# Side-chain swaps in a minibinder against a DUF2018 protein

The starting design is an 87-residue helical minibinder set against a DUF2018 domain-containing protein from Sulfurospirillum. The structures here are computed, and every change in binding is a prediction rather than a measurement.

Target sequence: MKDLFLNPYAIISGSMRLGDDMLHMDEDDFLVGTPQSKFFDVMFHANRTIVEDALLNCVERHVAMESILEELASKYDIDLEQEIMNFKYEKQDEMHHRKMDFFISTVGDVLTKNE

Starting design: MGELKKAFKAYKAQYRKIRESEDKEEKEEILEAAFNALVLAGKIKKKEEGKEKLKEYLEKVIKALESIEEIPEEFKEELRKLAKSLR

Predicted starting complex, target first:
Amino acid sequence: MKDLFLNPYAIISGSMRLGDDMLHMDEDDFLVGTPQSKFFDVMFHANRTIVEDALLNCVERHVAMESILEELASKYDIDLEQEIMNFKYEKQDEMHHRKMDFFISTVGDVLTKNE
Amino acid sequence: MGELKKAFKAYKAQYRKIRESEDKEEKEEILEAAFNALVLAGKIKKKEEGKEKLKEYLEKVIKALESIEEIPEEFKEELRKLAKSLR
Repeated sequence: MKDLFLNPYAIISGSMRLGDDMLHMDEDDFLVGTPQSKFFDVMFHANRTIVEDALLNCVERHVAMESILEELASKYDIDLEQEIMNFKYEKQDEMHHRKMDFFISTVGDVLTKNE
Repeated sequence: MGELKKAFKAYKAQYRKIRESEDKEEKEEILEAAFNALVLAGKIKKKEEGKEKLKEYLEKVIKALESIEEIPEEFKEELRKLAKSLR
């Protein structure tokens, strides 16, 4: 069932308008967006050291996972690059949800690292 | 643990609860607004500017979340606690 308040995007920018004057913040890009757009906004504007630490952690995890997977793929005669490509293009819903989990977690970690 | 950090932790799982739901797109929009409110809270930190607008927005988002049965009361309570901390 839809309520007058069920679509927050519509509340801010659409059918249940509060008007820019009523919100006191006419440039409200921080009230609009997706986990992906907020992830990039945060990475470009948060404290540099915190962002660098978050990205380095991601790089280190990637390198470790890739190394482990390459060894396993060799052991089991698996074409790792093909399996990665298959996942990206054949499991798009799962890819979407896993990307969202990553964006949400990383944004939260960066924004709360120093309180 | 600060209230904002608890709210981000509680939020992480909510997106998954609606992924098989009817009206998923509509529920996603509400959850995106909730996430955007958490991000705004993180950007404001201790600034007085924007606190009242954020509190008003959080209250609207919490009300919208009441229409989503899959979202547990515990998550809505974390958002209420966050809104109270902005007083």

The binder's first helix lies along the target helix that runs through His97, Ile104 and Thr112. Its second helix meets the target's Pro35, Lys38 and the loop around Phe30 and Leu31, which its third helix also reaches. Each step alters the working design, the best so far, and is compared with it.

## 1. What does L4I do?

The binder's Leu4, in the first helix, rests against the target's Thr112. Changing it to isoleucine is predicted to be neutral. Ile4 keeps that contact, suggesting that either hydrophobic shape serves, and the working design stays as it is.

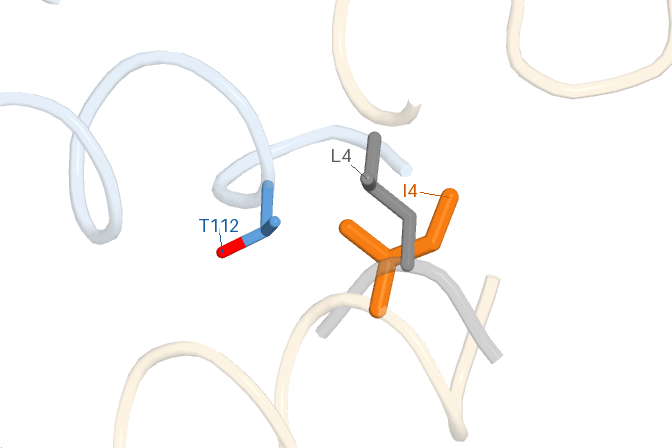
L4I beside the target's Thr112, with the old side chain in gray, the new one in orange and target residues in blue. In every panel, a dashed line is a polar contact in that particular model; the text goes by what most predictions agree on, which may be fewer bonds.

## 2. How do K5N and N36Q fare together?

The binder's Lys5 touches the target's Thr112. Its Asn36, in the second helix, hydrogen-bonds to the backbone of the target's Leu31 and Gly33 and lies against Lys38.

The pair is predicted to be strongly deleterious and is dropped. No reliable binding arrangement emerges. Glutamine may be too long for those backbone bonds, but either swap could be responsible.

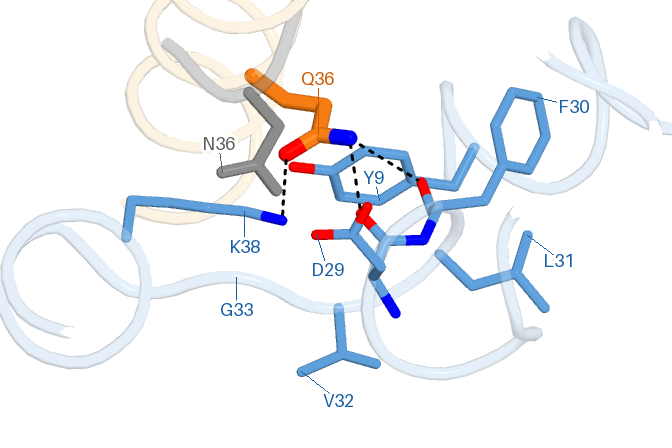
N36Q with the target's Leu31, Gly33 and Lys38.

## 3. What happens with V39M?

Val39, on the binder's second helix, sits against the target's Lys38 and Leu111. With methionine here, the design is predicted to bind far worse, and its placement becomes uncertain. The space may fit only a compact side chain, and valine stays.

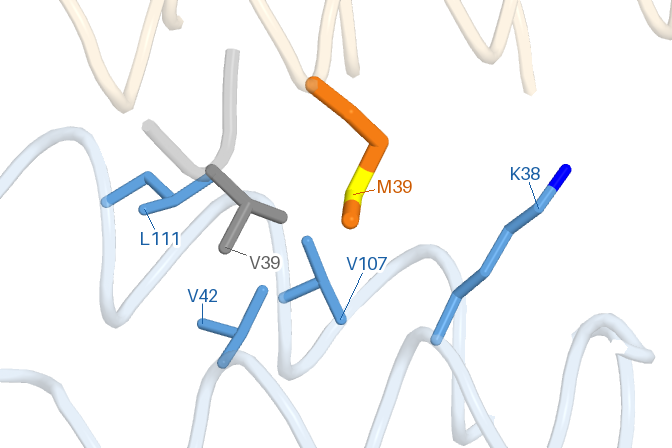
V39M among the target's Lys38, Val42, Val107 and Leu111.

## 4. What does F8S change?

The binder's Phe8 covers the target's Gly108, Leu111 and Thr112 from the first helix. Predicted binding is far worse with serine, and the model cannot place the binder reliably. Glycine leaves room on a helix surface for a broad ring, which a small polar group probably cannot replace. The swap is discarded.

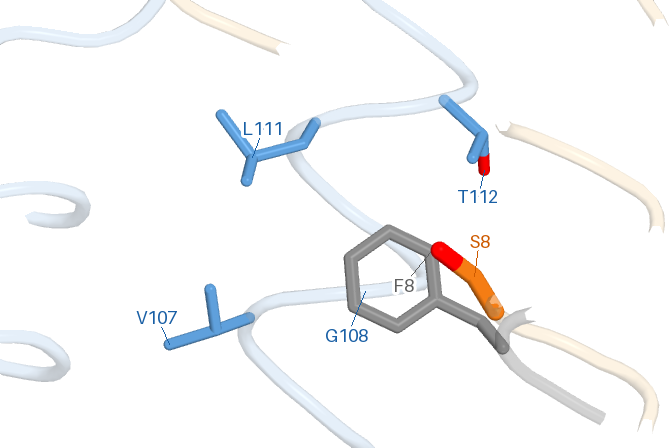
F8S facing the target's Gly108, Leu111 and Thr112.

## 5. And F8L?

Leucine now replaces the same binder ring over the target's Gly108, Leu111 and Thr112. This swap is predicted to be deleterious, though less so than serine, and again the pose is uncertain. Hydrophobic character seems to supply only part of what the patch needs, with size or flatness supplying the rest. Phe8 stays.

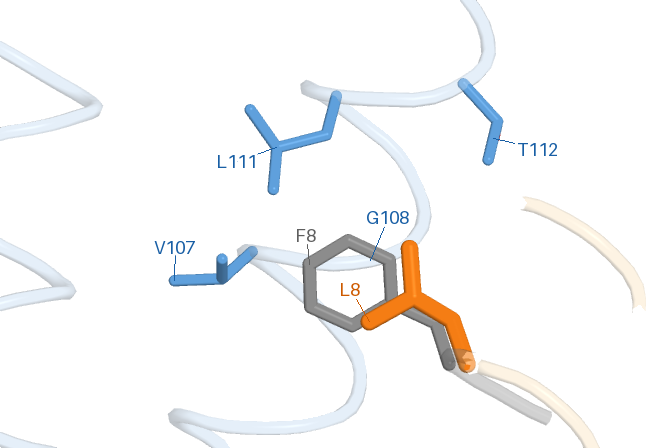
F8L facing the target's Gly108, Leu111 and Thr112.

## 6. What comes of Y11V with K43I?

Tyr11, on the binder's first helix, leans on the target's Ile104. Lys43, on its second, forms a salt bridge with the target's Asp41 but also sits near the like-charged Lys38.

Together the swaps are predicted to be beneficial, and both enter the working design. The pose shifts: Val11 only grazes Ile104, while Ile43 nestles against the target's Tyr9, Ile11, Ile12 and Phe30. The binder's Lys12 gains contact with the target's Ile104, its Tyr15 reaches Pro35, and its Lys45 hydrogen-bonds to the backbone of Leu111. Trading charge repulsion for hydrophobic contact could explain the gain, although neither swap is tested alone.

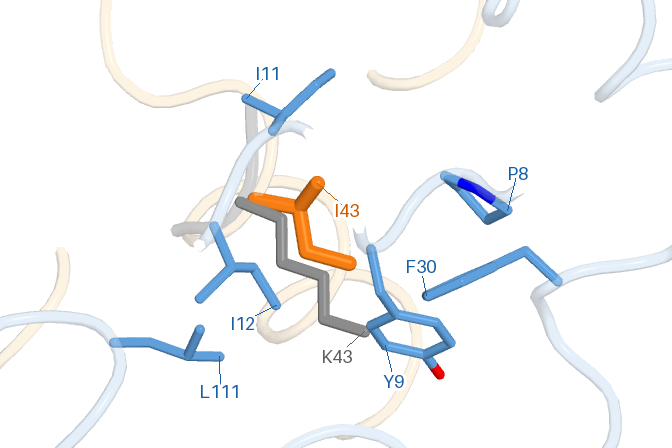
K43I near the target's Tyr9, Ile11, Ile12 and Phe30, with the old binder laid onto the new pose.

## 7. How does L40M fare?

Leu40, in the binder's second helix, contacts the target's Phe30. Methionine is predicted to be highly deleterious, leaving no dependable pose. Both residues are hydrophobic, so leucine's branched shape may matter, though the contacts do not explain so large a loss. Leucine is retained.

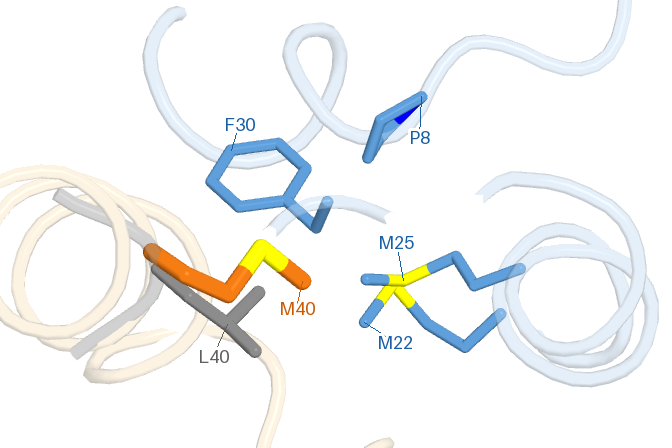
L40M near the target's Phe30, with the variant laid onto the earlier design's pose.

## 8. What do V39F and G42M do together?

The binder's Val39 now touches the target's Phe30 as well as Lys38 and Leu111. One turn along, its Gly42 just brushes Leu111.

This variant is predicted to bind much worse and is set aside. Its position on the target is unresolved. Both swaps add bulk near Leu111, so crowding would fit this result and V39M, but their effects cannot be separated.

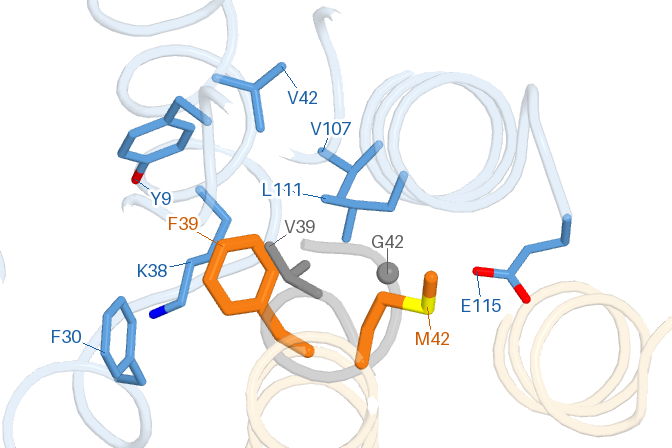
V39F and G42M near the target's Phe30, Lys38 and Leu111.

## 9. What is the effect of R19Y?

Arg19, late in the binder's first helix, lies against the target's His97. Tyrosine leaves predicted binding about the same. It keeps the His97 contact, and the binder's Lys12 gains a salt bridge to the target's Asp101. In this pose a ring seems to serve as well as arginine, but the swap is not carried forward.

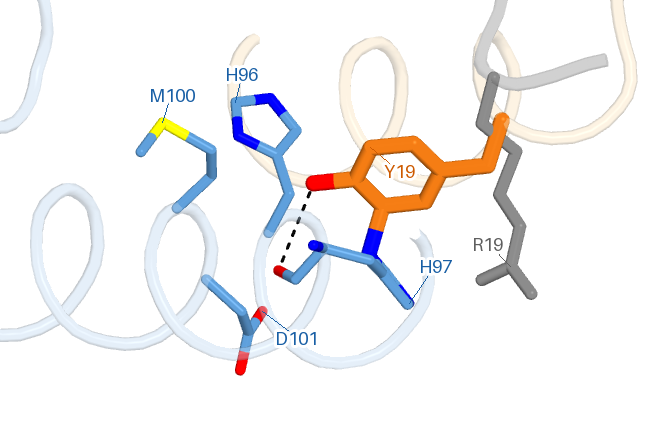
R19Y beside the target's His97 and Asp101.

## 10. What happens with I43K and K47P?

The binder's Ile43 meets the target's Tyr9, Ile11, Ile12 and Phe30, while its loop residue Lys47 touches the target's Ile11.

The prediction is far worse binding, so neither swap is kept. The pose moves, Lys43 pairs with the target's Asp41 again, and Pro47 makes no lasting contact. The binder's Lys45 also loses its backbone bond. Lost hydrophobic contact would agree with step 6, but proline may also distort the loop.

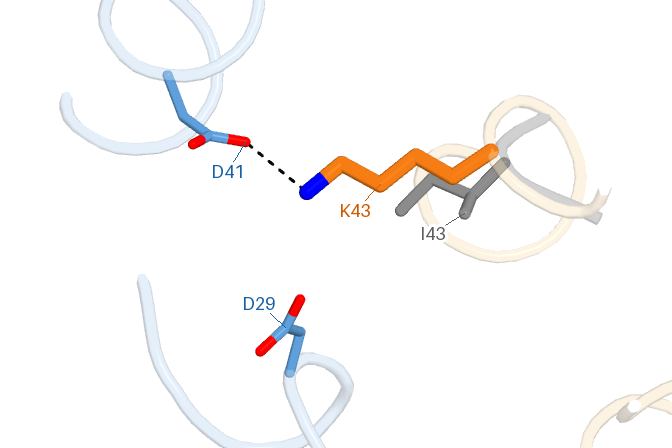
I43K with the target's Asp29 and Asp41, showing the old binder laid onto the new pose.

## 11. What does V11I do?

The binder's Val11 has only glancing contact with the target's Ile104. Isoleucine is predicted to be neutral. Despite some rearranged contacts nearby, it reaches Ile104 just as lightly, so the extra carbon apparently adds little. Valine remains.

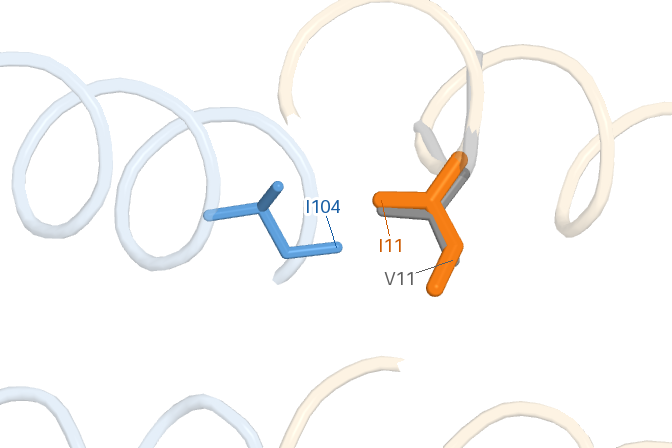
V11I next to the target's Ile104.

## 12. How does Y15I fare?

Tyr15, on the binder's first helix, presses against the target's Pro35 and Ile104. With isoleucine, the design is predicted to bind better, and it becomes the working design.

Ile15 itself only skims the target's Met100 and Ile104. The pose shifts, however, and the binder's Arg19 gains a hydrogen bond to the backbone of the target's His97 and a salt bridge with Asp101. Removing the ring may let the helix settle where those polar contacts can form.

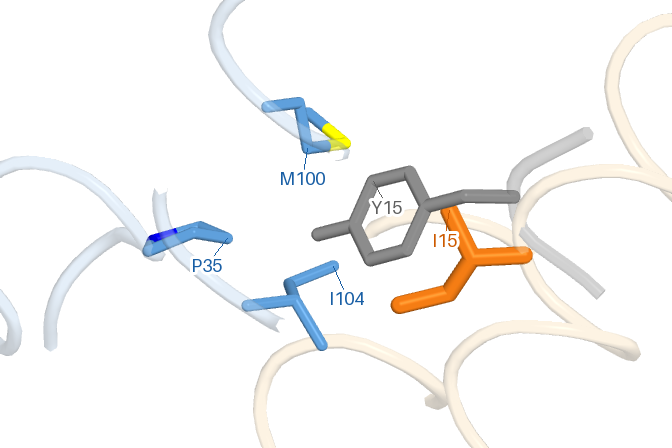
Y15I among the target's Pro35, Met100 and Ile104.

## 13. What comes of R19M with N36H?

The binder's Arg19 now holds the target's His97 and Asp101, while its Asn36 still bonds to the backbone of Leu31 and Gly33.

The combination is predicted to be strongly deleterious and is rejected. In the shifted pose, Met19 merely touches the target's His97 and His36 rests on Lys38. The polar bonds at both positions are gone, and the binder's Phe8 loses the target's Leu111. Those missing bonds probably matter, though each swap's share is unknown.

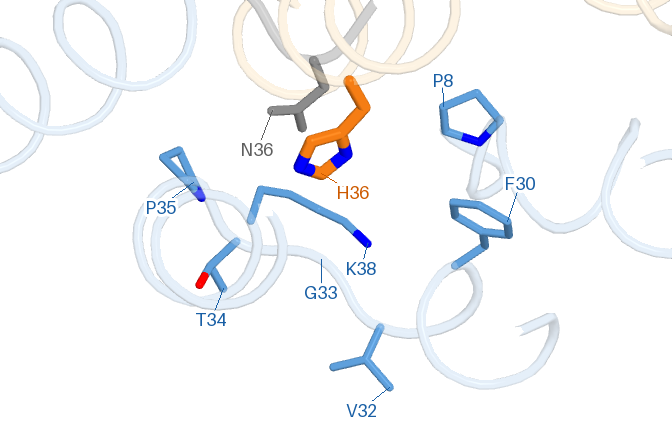
N36H near the target's Phe30, Gly33, Pro35 and Lys38.

## 14. What does K45I change?

Lys45, in the loop after the binder's second helix, hydrogen-bonds to the backbone of the target's Leu111. Much worse binding is predicted for isoleucine, with no trustworthy pose. Its side chain cannot donate that bond and may also suit the loop poorly. Lysine stays.

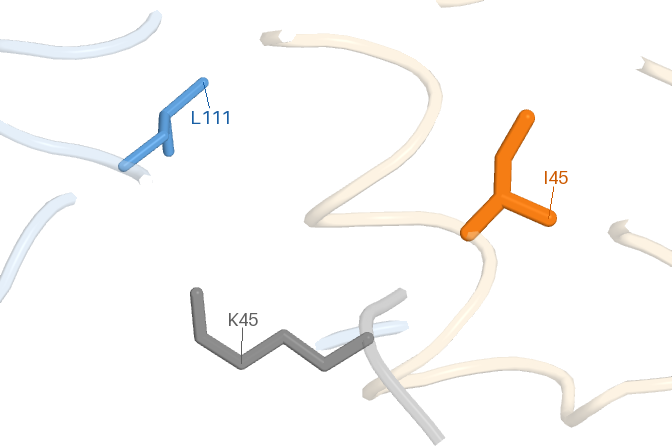
K45I near the target's Leu111, with the variant laid onto the earlier design's pose.

## 15. How do K24E and E49P fare together?

The binder's Lys24, at the start of the second helix, lightly touches the target's His97. Its loop residue Glu49 just reaches the target's Gly14.

The pair is predicted to bind far worse and is not kept. The binder's placement is uncertain, and such faint contacts do not explain the loss. The charge reversal or proline's constraint on the backbone could be involved.

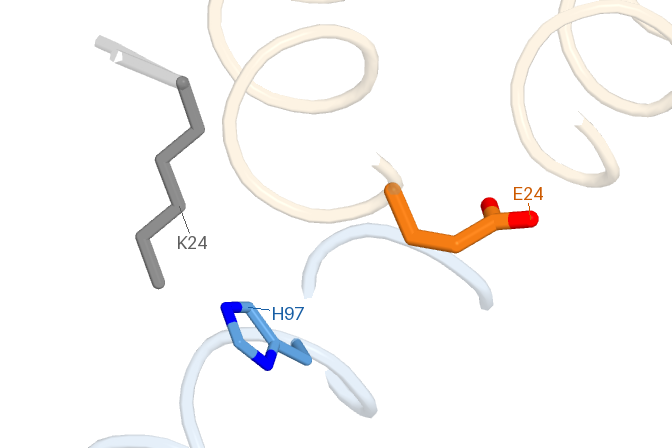
K24E near the target's His97, with the variant laid onto the earlier design's pose.

## 16. What is the effect of E32F?

Glu32, on the binder's second helix, sits against the target's Pro35. Phenylalanine makes no clear difference to predicted binding. The ring keeps Pro35 and adds the target's Thr34 and Met100, so more contact here does not seem to be enough for a gain. The working design is unchanged.

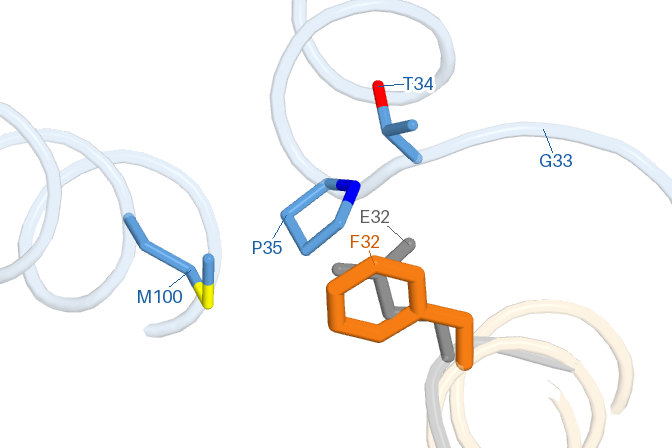
E32F beside the target's Thr34, Pro35 and Met100.

## What this target wants

The best design is the one from step 12, carrying Y11V, K43I and Y15I. It is predicted to bind far better than the starting design, with a confidently modelled interface.

Final design: MGELKKAFKAVKAQIRKIRESEDKEEKEEILEAAFNALVLAGIIKKKEEGKEKLKEYLEKVIKALESIEEIPEEFKEELRKLAKSLR

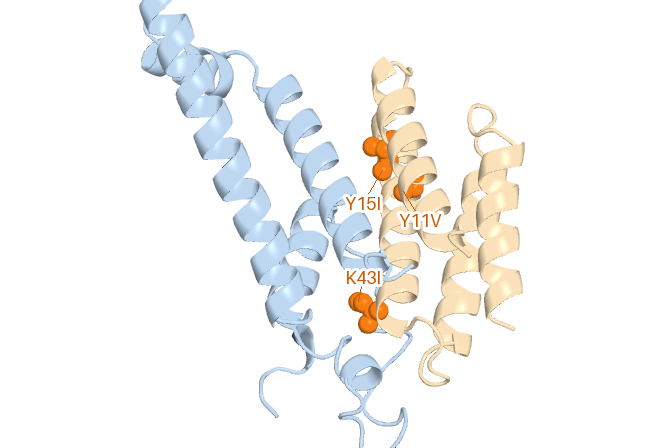
The final complex, with the target in pale blue, the binder in pale orange and the side chains that differ from the start as orange spheres.

The predictions favor a hydrophobic center with closely fitted shapes. That means an aromatic ring at binder position 8 over the target's Gly108, Leu111 and Thr112, a compact valine at 39, and leucine at 40 against the target's Phe30. The binder's Phe35, never varied, spans the target's Pro35, Lys38, Ile104 and Val107.

Around that center, they favor polar side chains that reach specific partners. The binder's Asn36 and Lys45 bond to the target's backbone, while Arg16 and Arg19 pair with its Asp101. The evidence is most direct for Lys45, which was swapped alone.

Isoleucine is favored over tyrosine at binder position 15, apparently through the pose it allows. Val11 and Ile43 are supported as a pair, and Ile43's contacts from step 6 are not among the main ones in the final model. Positions 4, 11 and 32 tolerate the alternatives tried in their neutral steps.

The predictions argue against shrinking the binder's Phe8, enlarging Val39, putting methionine at 40 or stripping away the backbone hydrogen bonds. Prolines in the loop after the second helix also call for caution, though they appear only in paired swaps.